# Reading a nanobody interface, mutation by mutation

The target is a DUF3658 domain-containing protein from Pseudomonadota, possibly just one domain of it. The site combines a helical surface with the loops beside it, and the binder is a 125-residue nanobody.

Target sequence: MSSTDALDNFILDAVDSSWQKVAMVVAKAITDQGLEFPKSEDDAEFVASRIRLLVQAGHLEAAGDVSNWRFSEIRRAAISAGAA

Starting nanobody: EVQLLESGGGLVQPGGSLRLSCAASGRTSSILLQGWFRQAPGKGREFVATIIVAFGLPYYGDSVKGRFTISRDNSKNTAYLQMNSLRAEDTAVYYCAALRDDSGSLSNEDAYKYWGQGTQVTVSS

Co-folded model of the target and the binder:
């Protein structure tokens, strides 16, 4: 199981059906002691990139421009096929 | 585990300014949010402002947008609330609050586990 799988699972577990600030989910992820991040990239931007991929894959729903993650929100999409 | 100490309250005329401080101590490394709520006599606590500590990203209640500014000096674990254009309806006890690692709304007082003692702000002509 890859380290990106662990981060994606953390994001999905942190987000429910209610709208949540993306910036809060990013902040929780980068302060979690059990997650590892690439040394060559800003941790917050790496988490934001995983969130964008989860939205694109249909696991999360976005409000606002998710590329501007400091000012957008996410929630769990309806039932998903479990793709990653 | 986290202690919060407010200061900077007082008496001010309408249109005036005050700056509140909230120093955090103890196990501060995992504070996610630090901000203020206020309580006027006979009312419940109202969200004022909060900051996402990791990014310095502020959020404001509708009644204070454009007049109040929250900031944080991370080296001192201290948040500041600059209150400008004060009005009589801003009169309240202002409570510093912090959230460590809980899921919740950033404007919902129930999500905040740590609270200061409160500092009185009185706006009177």
């Amino acid at each position: 199981m890859s380290s990106t799988d662990a981060l994606d699972n953390f994001i999905l577990d942190a987000v429910d059906s209610s709208w949540q600030k993306v910036a809060m989910v990013v902040a929780k992820a980068i302060t979690d002691q059990g997650l590892e991040f690439p040394k060559s990239e800003d941790d917050a931007e790496f988490v934001a990139s995983r969130i964008r991929l989860l939205v694109q894959a249909g696991h999360l729903e976005a409000a606002g421009d998710v590329s501007n993650w400091r000012f957008s929100e996410i929630r769990r999409a309806a039932i998903s096929a479990g793709a990653a | 585990e986290v202690q919060l100490l407010e200061s900077g309250g007082g008496l001010v005329q309408p249109g005036g300014s005050l700056r509140l401080s909230c120093a955090a101590s103890g196990r501060t490394s995992s504070i996610l949010l630090q901000g203020w709520f206020r309580q006027a006599p006979g009312k419940g606590r109202e969200f004022v402002a909060t900051i996402i500590v990791a990014f310095g990203l502020p959020y404001y209640g509708d009644s204070v947008k454009g007049r109040f500014t929250i900031s944080r000096d991370n080296s001192k674990n201290t948040a500041y609330l600059q209150m400008n254009s004060l009005r009589a309806e801003d009169t309240a006890v202002y409570y510093c609050a912090a959230l460590r690692d809980d899921s919740g709304s950033l404007s919902n007082e129930d999500a905040y586990k740590y609270w200061g003692q409160g500092t009185q702000v009185t706006v009177s002509s």

Numbering runs sequentially along each chain, with no antibody scheme. Structures and outcomes alike are computed, so every statement about binding is a prediction rather than a measurement.

At the start, the binder's CDR1 lies against target M24, K28 and T31. In CDR2, F55 meets target A23, V26, A27, I30, A44 and W69, while L57 reaches target R70. Each mutant is made from the best design so far and compared with it.

## 1. A54G

A54G is expected to weaken the complex greatly. The binder's A54, in CDR2, grazes target A27 and I30, and the glycine mutant has no reliable placement. Losing the methyl group probably both removes a hydrophobic contact and loosens the loop.

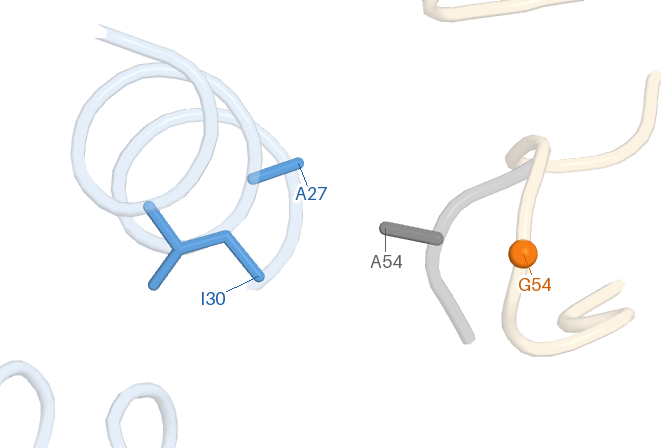
A54G on the earlier pose near target A27 and I30, with the old side chain gray, the new one orange and target residues blue. Here and below, any dashes link polar atoms that lie close in one sampled model; the text counts only contacts that most of the models share.

## 2. L33V, A54V, G56N and D101G

Predicted binding for this mutant is stronger, and all four mutations carry forward. V54 sits firmly against target A27 and I30, a natural match for a larger hydrophobic group. V33 keeps the contact with target M24, which the binder's L99 and L106 now join. N56 makes no lasting contact, and G101 brushes target K28. No single mutation can take the credit.

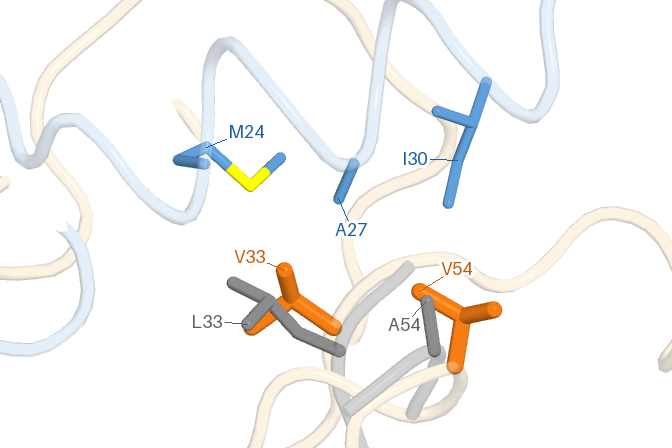
A54V and L33V with target M24, A27 and I30.

## 3. G104S

When G104S enters CDR3, predicted binding holds about steady, so glycine stays. Serine trades a faint touch on target K28 for contact with target Q20, while the binder's L99 leaves target M24. The changes may offset each other.

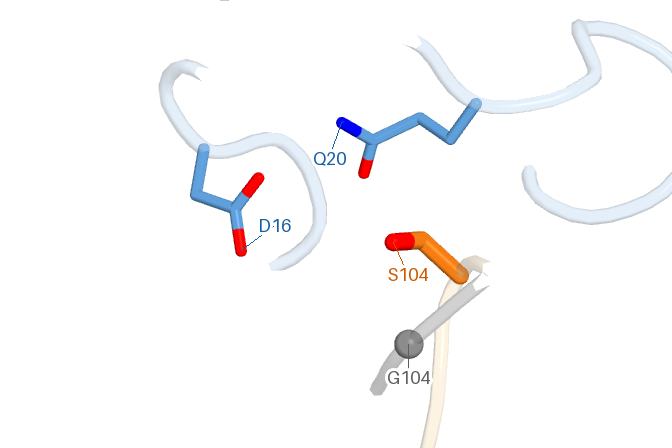
G104S with target D16 and Q20.

## 4. S103T

Following S103T, the binder is expected to bind about as tightly, and serine stays. Both side chains only skim target K28, so threonine's extra methyl group appears to add little.

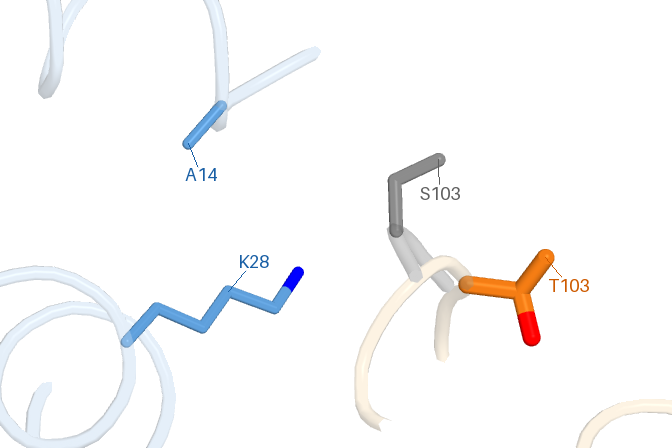
S103T with target A14 and K28.

## 5. L57A

Between the L57A mutant and the best design so far, the predicted better binder is the latter, by far. Leucine rests against target R70, probably using the hydrocarbon part of that long side chain. Alanine seems too short to replace it, and no dependable pose emerges.

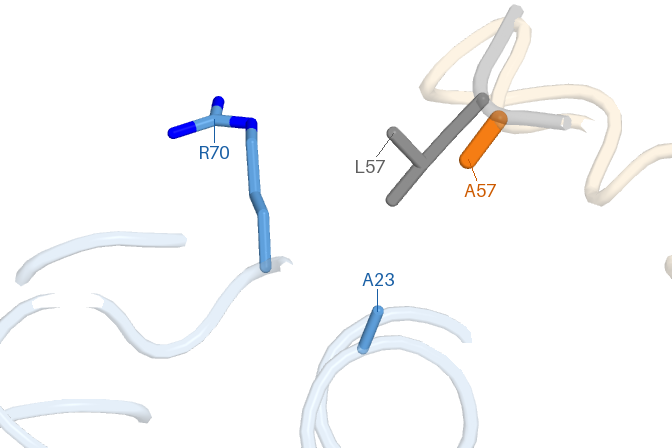
L57A with target A23 and R70.

## 6. I52L and S103Y

Swapped in together, I52L and S103Y impair predicted binding. L52 adds target A27 to its contacts with A23 and M24, while Y103 only grazes target M24 and K28. Elsewhere, binder L32 leaves target T31, L99 leaves target M24, and Y59 loses a hydrogen bond to the target's R70 backbone. A local gain can come with wider losses.

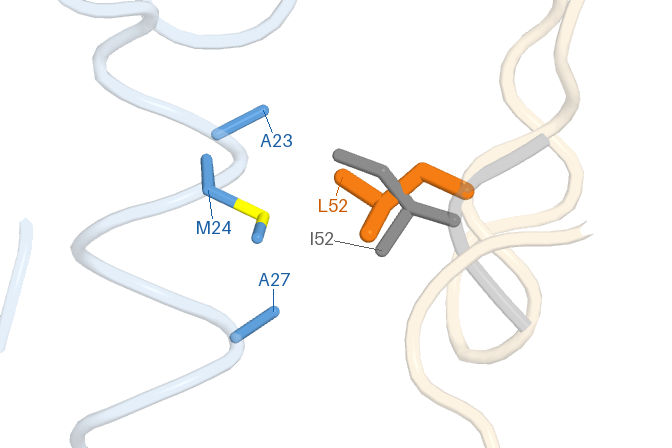
I52L with target A23, M24 and A27.

## 7. Y59F and L106S

Y59F with L106S is expected to weaken the complex. F59 still lies against target K21 but lacks the hydroxyl that bonded to the target's R70 backbone. Small, polar S106 gives up target M24. The pose shifts, and binder L32 and L99 also leave that methionine. Either mutation could be responsible.

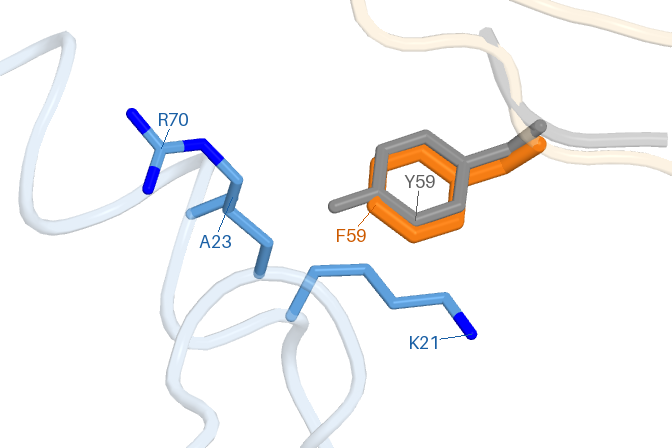
Y59F with target K21, A23 and R70.

## 8. I31L, L32V, V33A and G101E

Predicted binding for this mutant is much weaker, with no trustworthy pose. Binder I31 had no lasting contact, but L32 met target M24, K28 and T31, and V33 met M24. Shortening both plausibly strips hydrophobic cover from the helix. Glutamate at 101 might pair with target K28 in principle, but its own effect cannot be separated.

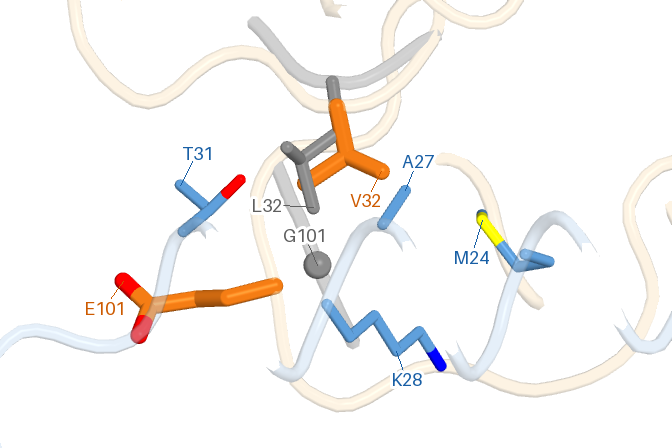
L32V and G101E with target M24, A27, K28 and T31.

## 9. Y59H and L99R

When Y59H and L99R are introduced, predicted binding declines. H59 loses the hydrogen bond to target R70 and has only slight contact with target K21, while R99 merely brushes target M24. More polar side chains may suit these spots poorly, especially a positive charge near the target's lysines.

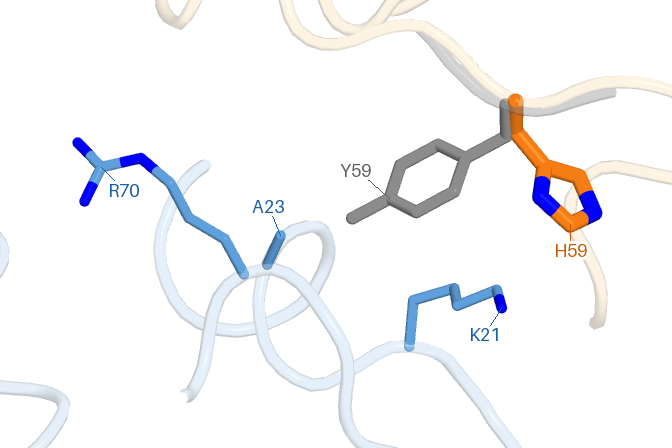
Y59H with target K21, A23 and R70.

## 10. L99G

Following L99G, the binder is expected to bind more tightly, and this becomes the best design so far. Glycine abandons leucine's contact with target M24, but binder D102 gains a salt bridge with target K28. Removing the side chain may let CDR3 settle into a more favorable position.

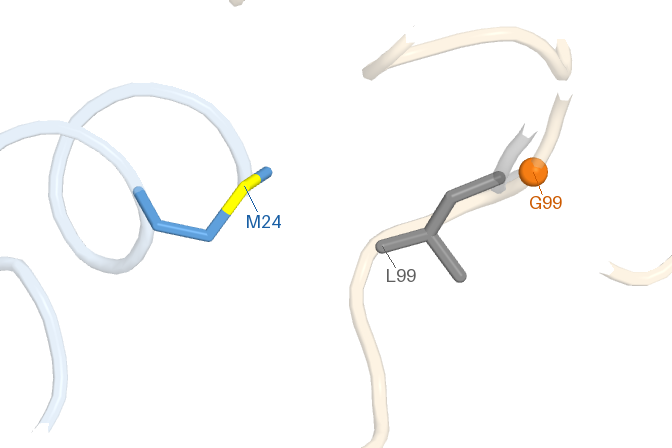
L99G with target M24.

## 11. L57K, D102Y, G104S and L106Y

Between this mutant and the best design so far, the predictions strongly favor the latter. The mutant finds no convincing pose. K57 puts a positive charge where leucine met target R70, and Y102 cannot form the salt bridge with target K28. Y106 adds bulk where leucine met target K21 and M24. G104S, harmless alone earlier, is the least likely culprit.

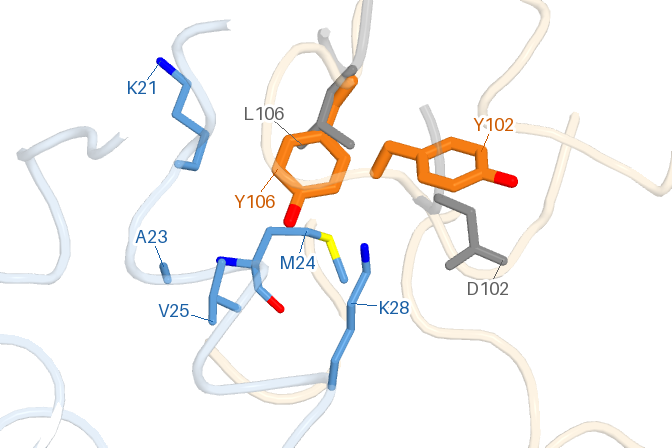
D102Y and L106Y on the earlier pose, with target K21, M24 and K28.

## 12. I52Y, F55E, L57Q and Y59D

Swapped in together, these CDR2 mutations severely impair predicted binding and leave the pose unresolved. Y52 may crowd target A23 and M24, and E55 brings charge to the hydrophobic patch around target V26, I30 and W69. Q57 and D59 replace the groups lying against target R70 and K21. Their separate costs are unknown.

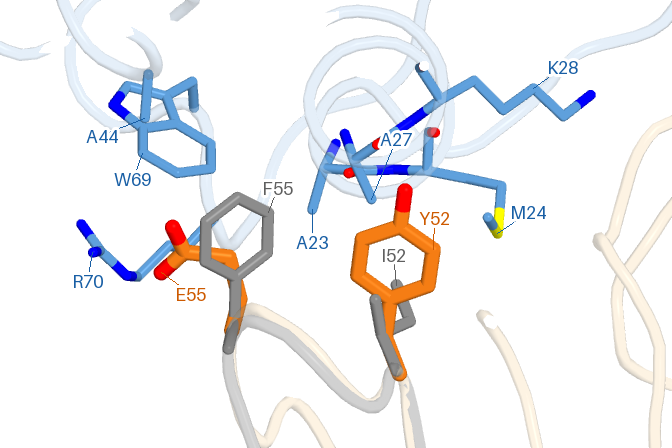
F55E and I52Y on the earlier pose, with target A23, M24, A44 and W69.

## 13. L57T

L57T is expected to weaken the complex greatly. Threonine hardly reaches target R70, where leucine made solid contact. Together with alanine, it suggests that this position needs hydrophobic reach.

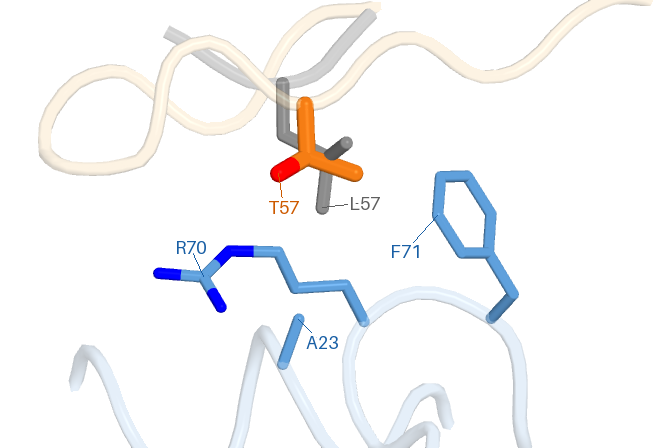
L57T with target A23, R70 and F71.

## 14. G104S

Predicted binding for G104S, now combined with G99, is about level with the best design so far, so glycine stays. Glycine skims target W19 and Q20, and serine adds only a faint touch on target S18. It seems too short to gain much from this loop.

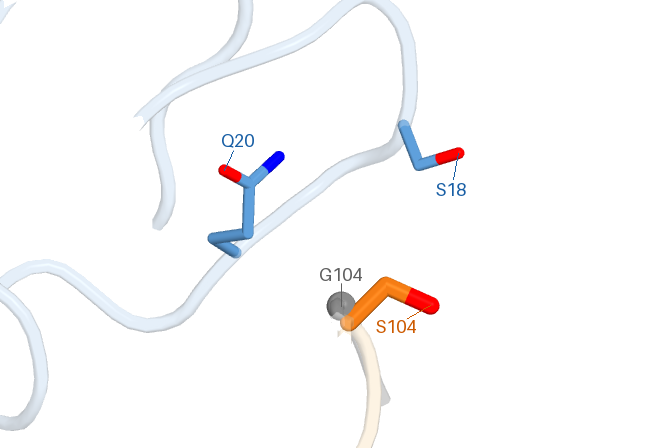
G104S with target S18 and Q20.

## 15. F55S and R100Y

When F55S and R100Y are introduced, predicted binding falls sharply and no credible pose remains. Binder F55 covered target V26, A27, I30, A44 and W69, whereas R100 only brushed target M24 and K28. Losing the ring is the likelier cause, though neither mutation is tested alone.

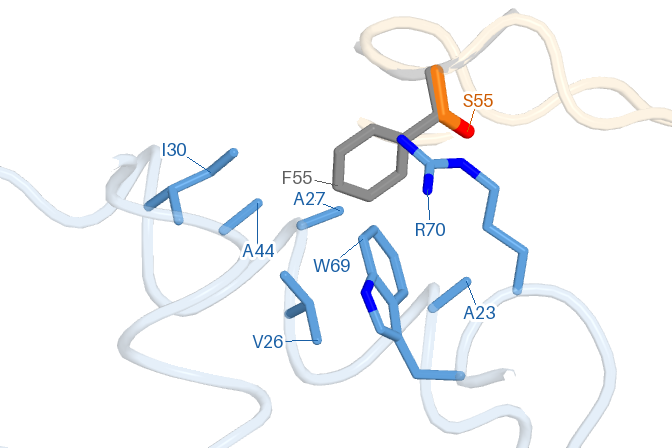
F55S on the earlier pose, with target V26, A27, I30, A44 and W69.

## 16. L57F

Following L57F, the binder is expected to bind less tightly. Phenylalanine keeps the contact with target R70 and adds target F71, so the contacts do not explain the decline. Leucine's shape may matter as well as its hydrophobicity.

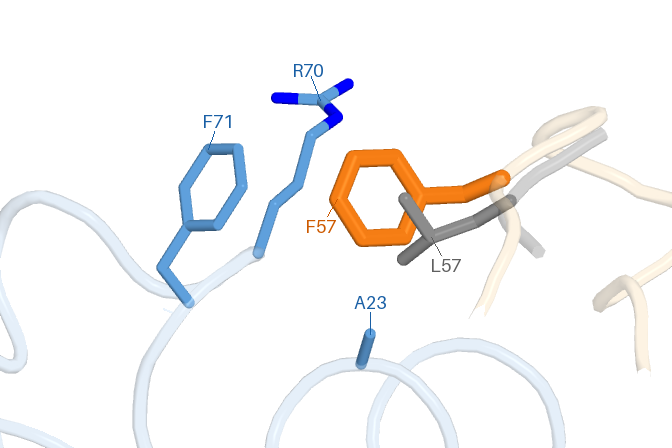
L57F with target A23, R70 and F71.

## 17. Y59F and G104R

Between this mutant and the best design so far, the predicted better binder is the mutant, and both mutations are kept. Where glycine barely reached the loop, R104 forms a salt bridge with target D16 and lies along S18 and Q20. F59 keeps target K21, and no tyrosine hydrogen bond remained to lose in this background.

Binder S103 gains contact with target Q20 and a backbone-to-backbone hydrogen bond with target K21, and L57 reaches target F71. Meanwhile, binder L32 leaves target M24 and D102 loses its salt bridge. Arginine's length and charge are a plausible explanation, but the pair shares the credit.

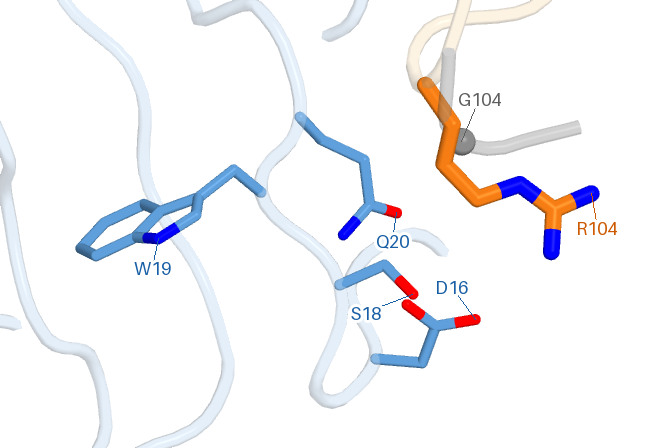
G104R with target D16, S18, W19 and Q20.

## The resulting design

Mutant 17 is the best overall, with a confidently modelled interface and far stronger predicted binding than the start. It carries L33V, A54V, G56N, Y59F, L99G, D101G and G104R.

Final nanobody: EVQLLESGGGLVQPGGSLRLSCAASGRTSSILVQGWFRQAPGKGREFVATIIVVFNLPFYGDSVKGRFTISRDNSKNTAYLQMNSLRAEDTAVYYCAAGRGDSRSLSNEDAYKYWGQGTQVTVSS

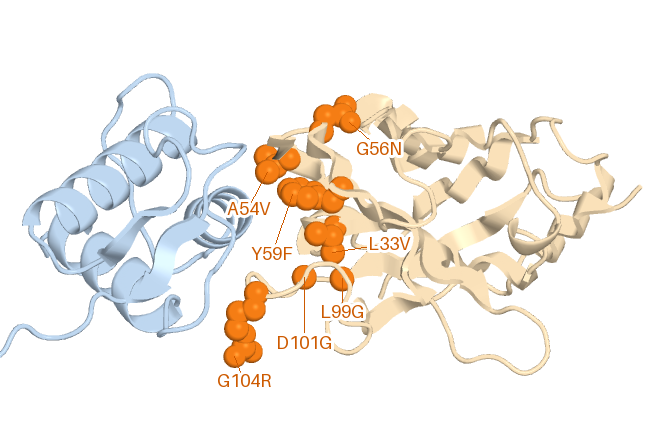
The final complex, with the target pale blue, the binder pale orange and the changed side chains as orange spheres.

## What this target wants

The predictions favor a hydrophobic core from CDR2. Binder F55 covers the patch around target V26, I30 and W69, V54 meets target A27 and I30, and I52 meets target A23 and M24. At 57, leucine beside target R70 and F71 outperforms both smaller and aromatic replacements.

Around this core, they favor aliphatic side chains at binder 32, 33 and 106, facing target K21, M24, K28 and T31, and an aromatic ring at 59 against target K21. In CDR3, they favor glycine at 99 and a long, positive side chain at 104 that reaches target D16. The backbones of binder G101 and S103 add hydrogen bonds to target K28 and K21.

The changes to avoid are glycine at 54, replacing L57 and, judging from combined mutations, shrinking the CDR1 contacts or making the CDR2 core polar. An added contact does not by itself mean better predicted binding.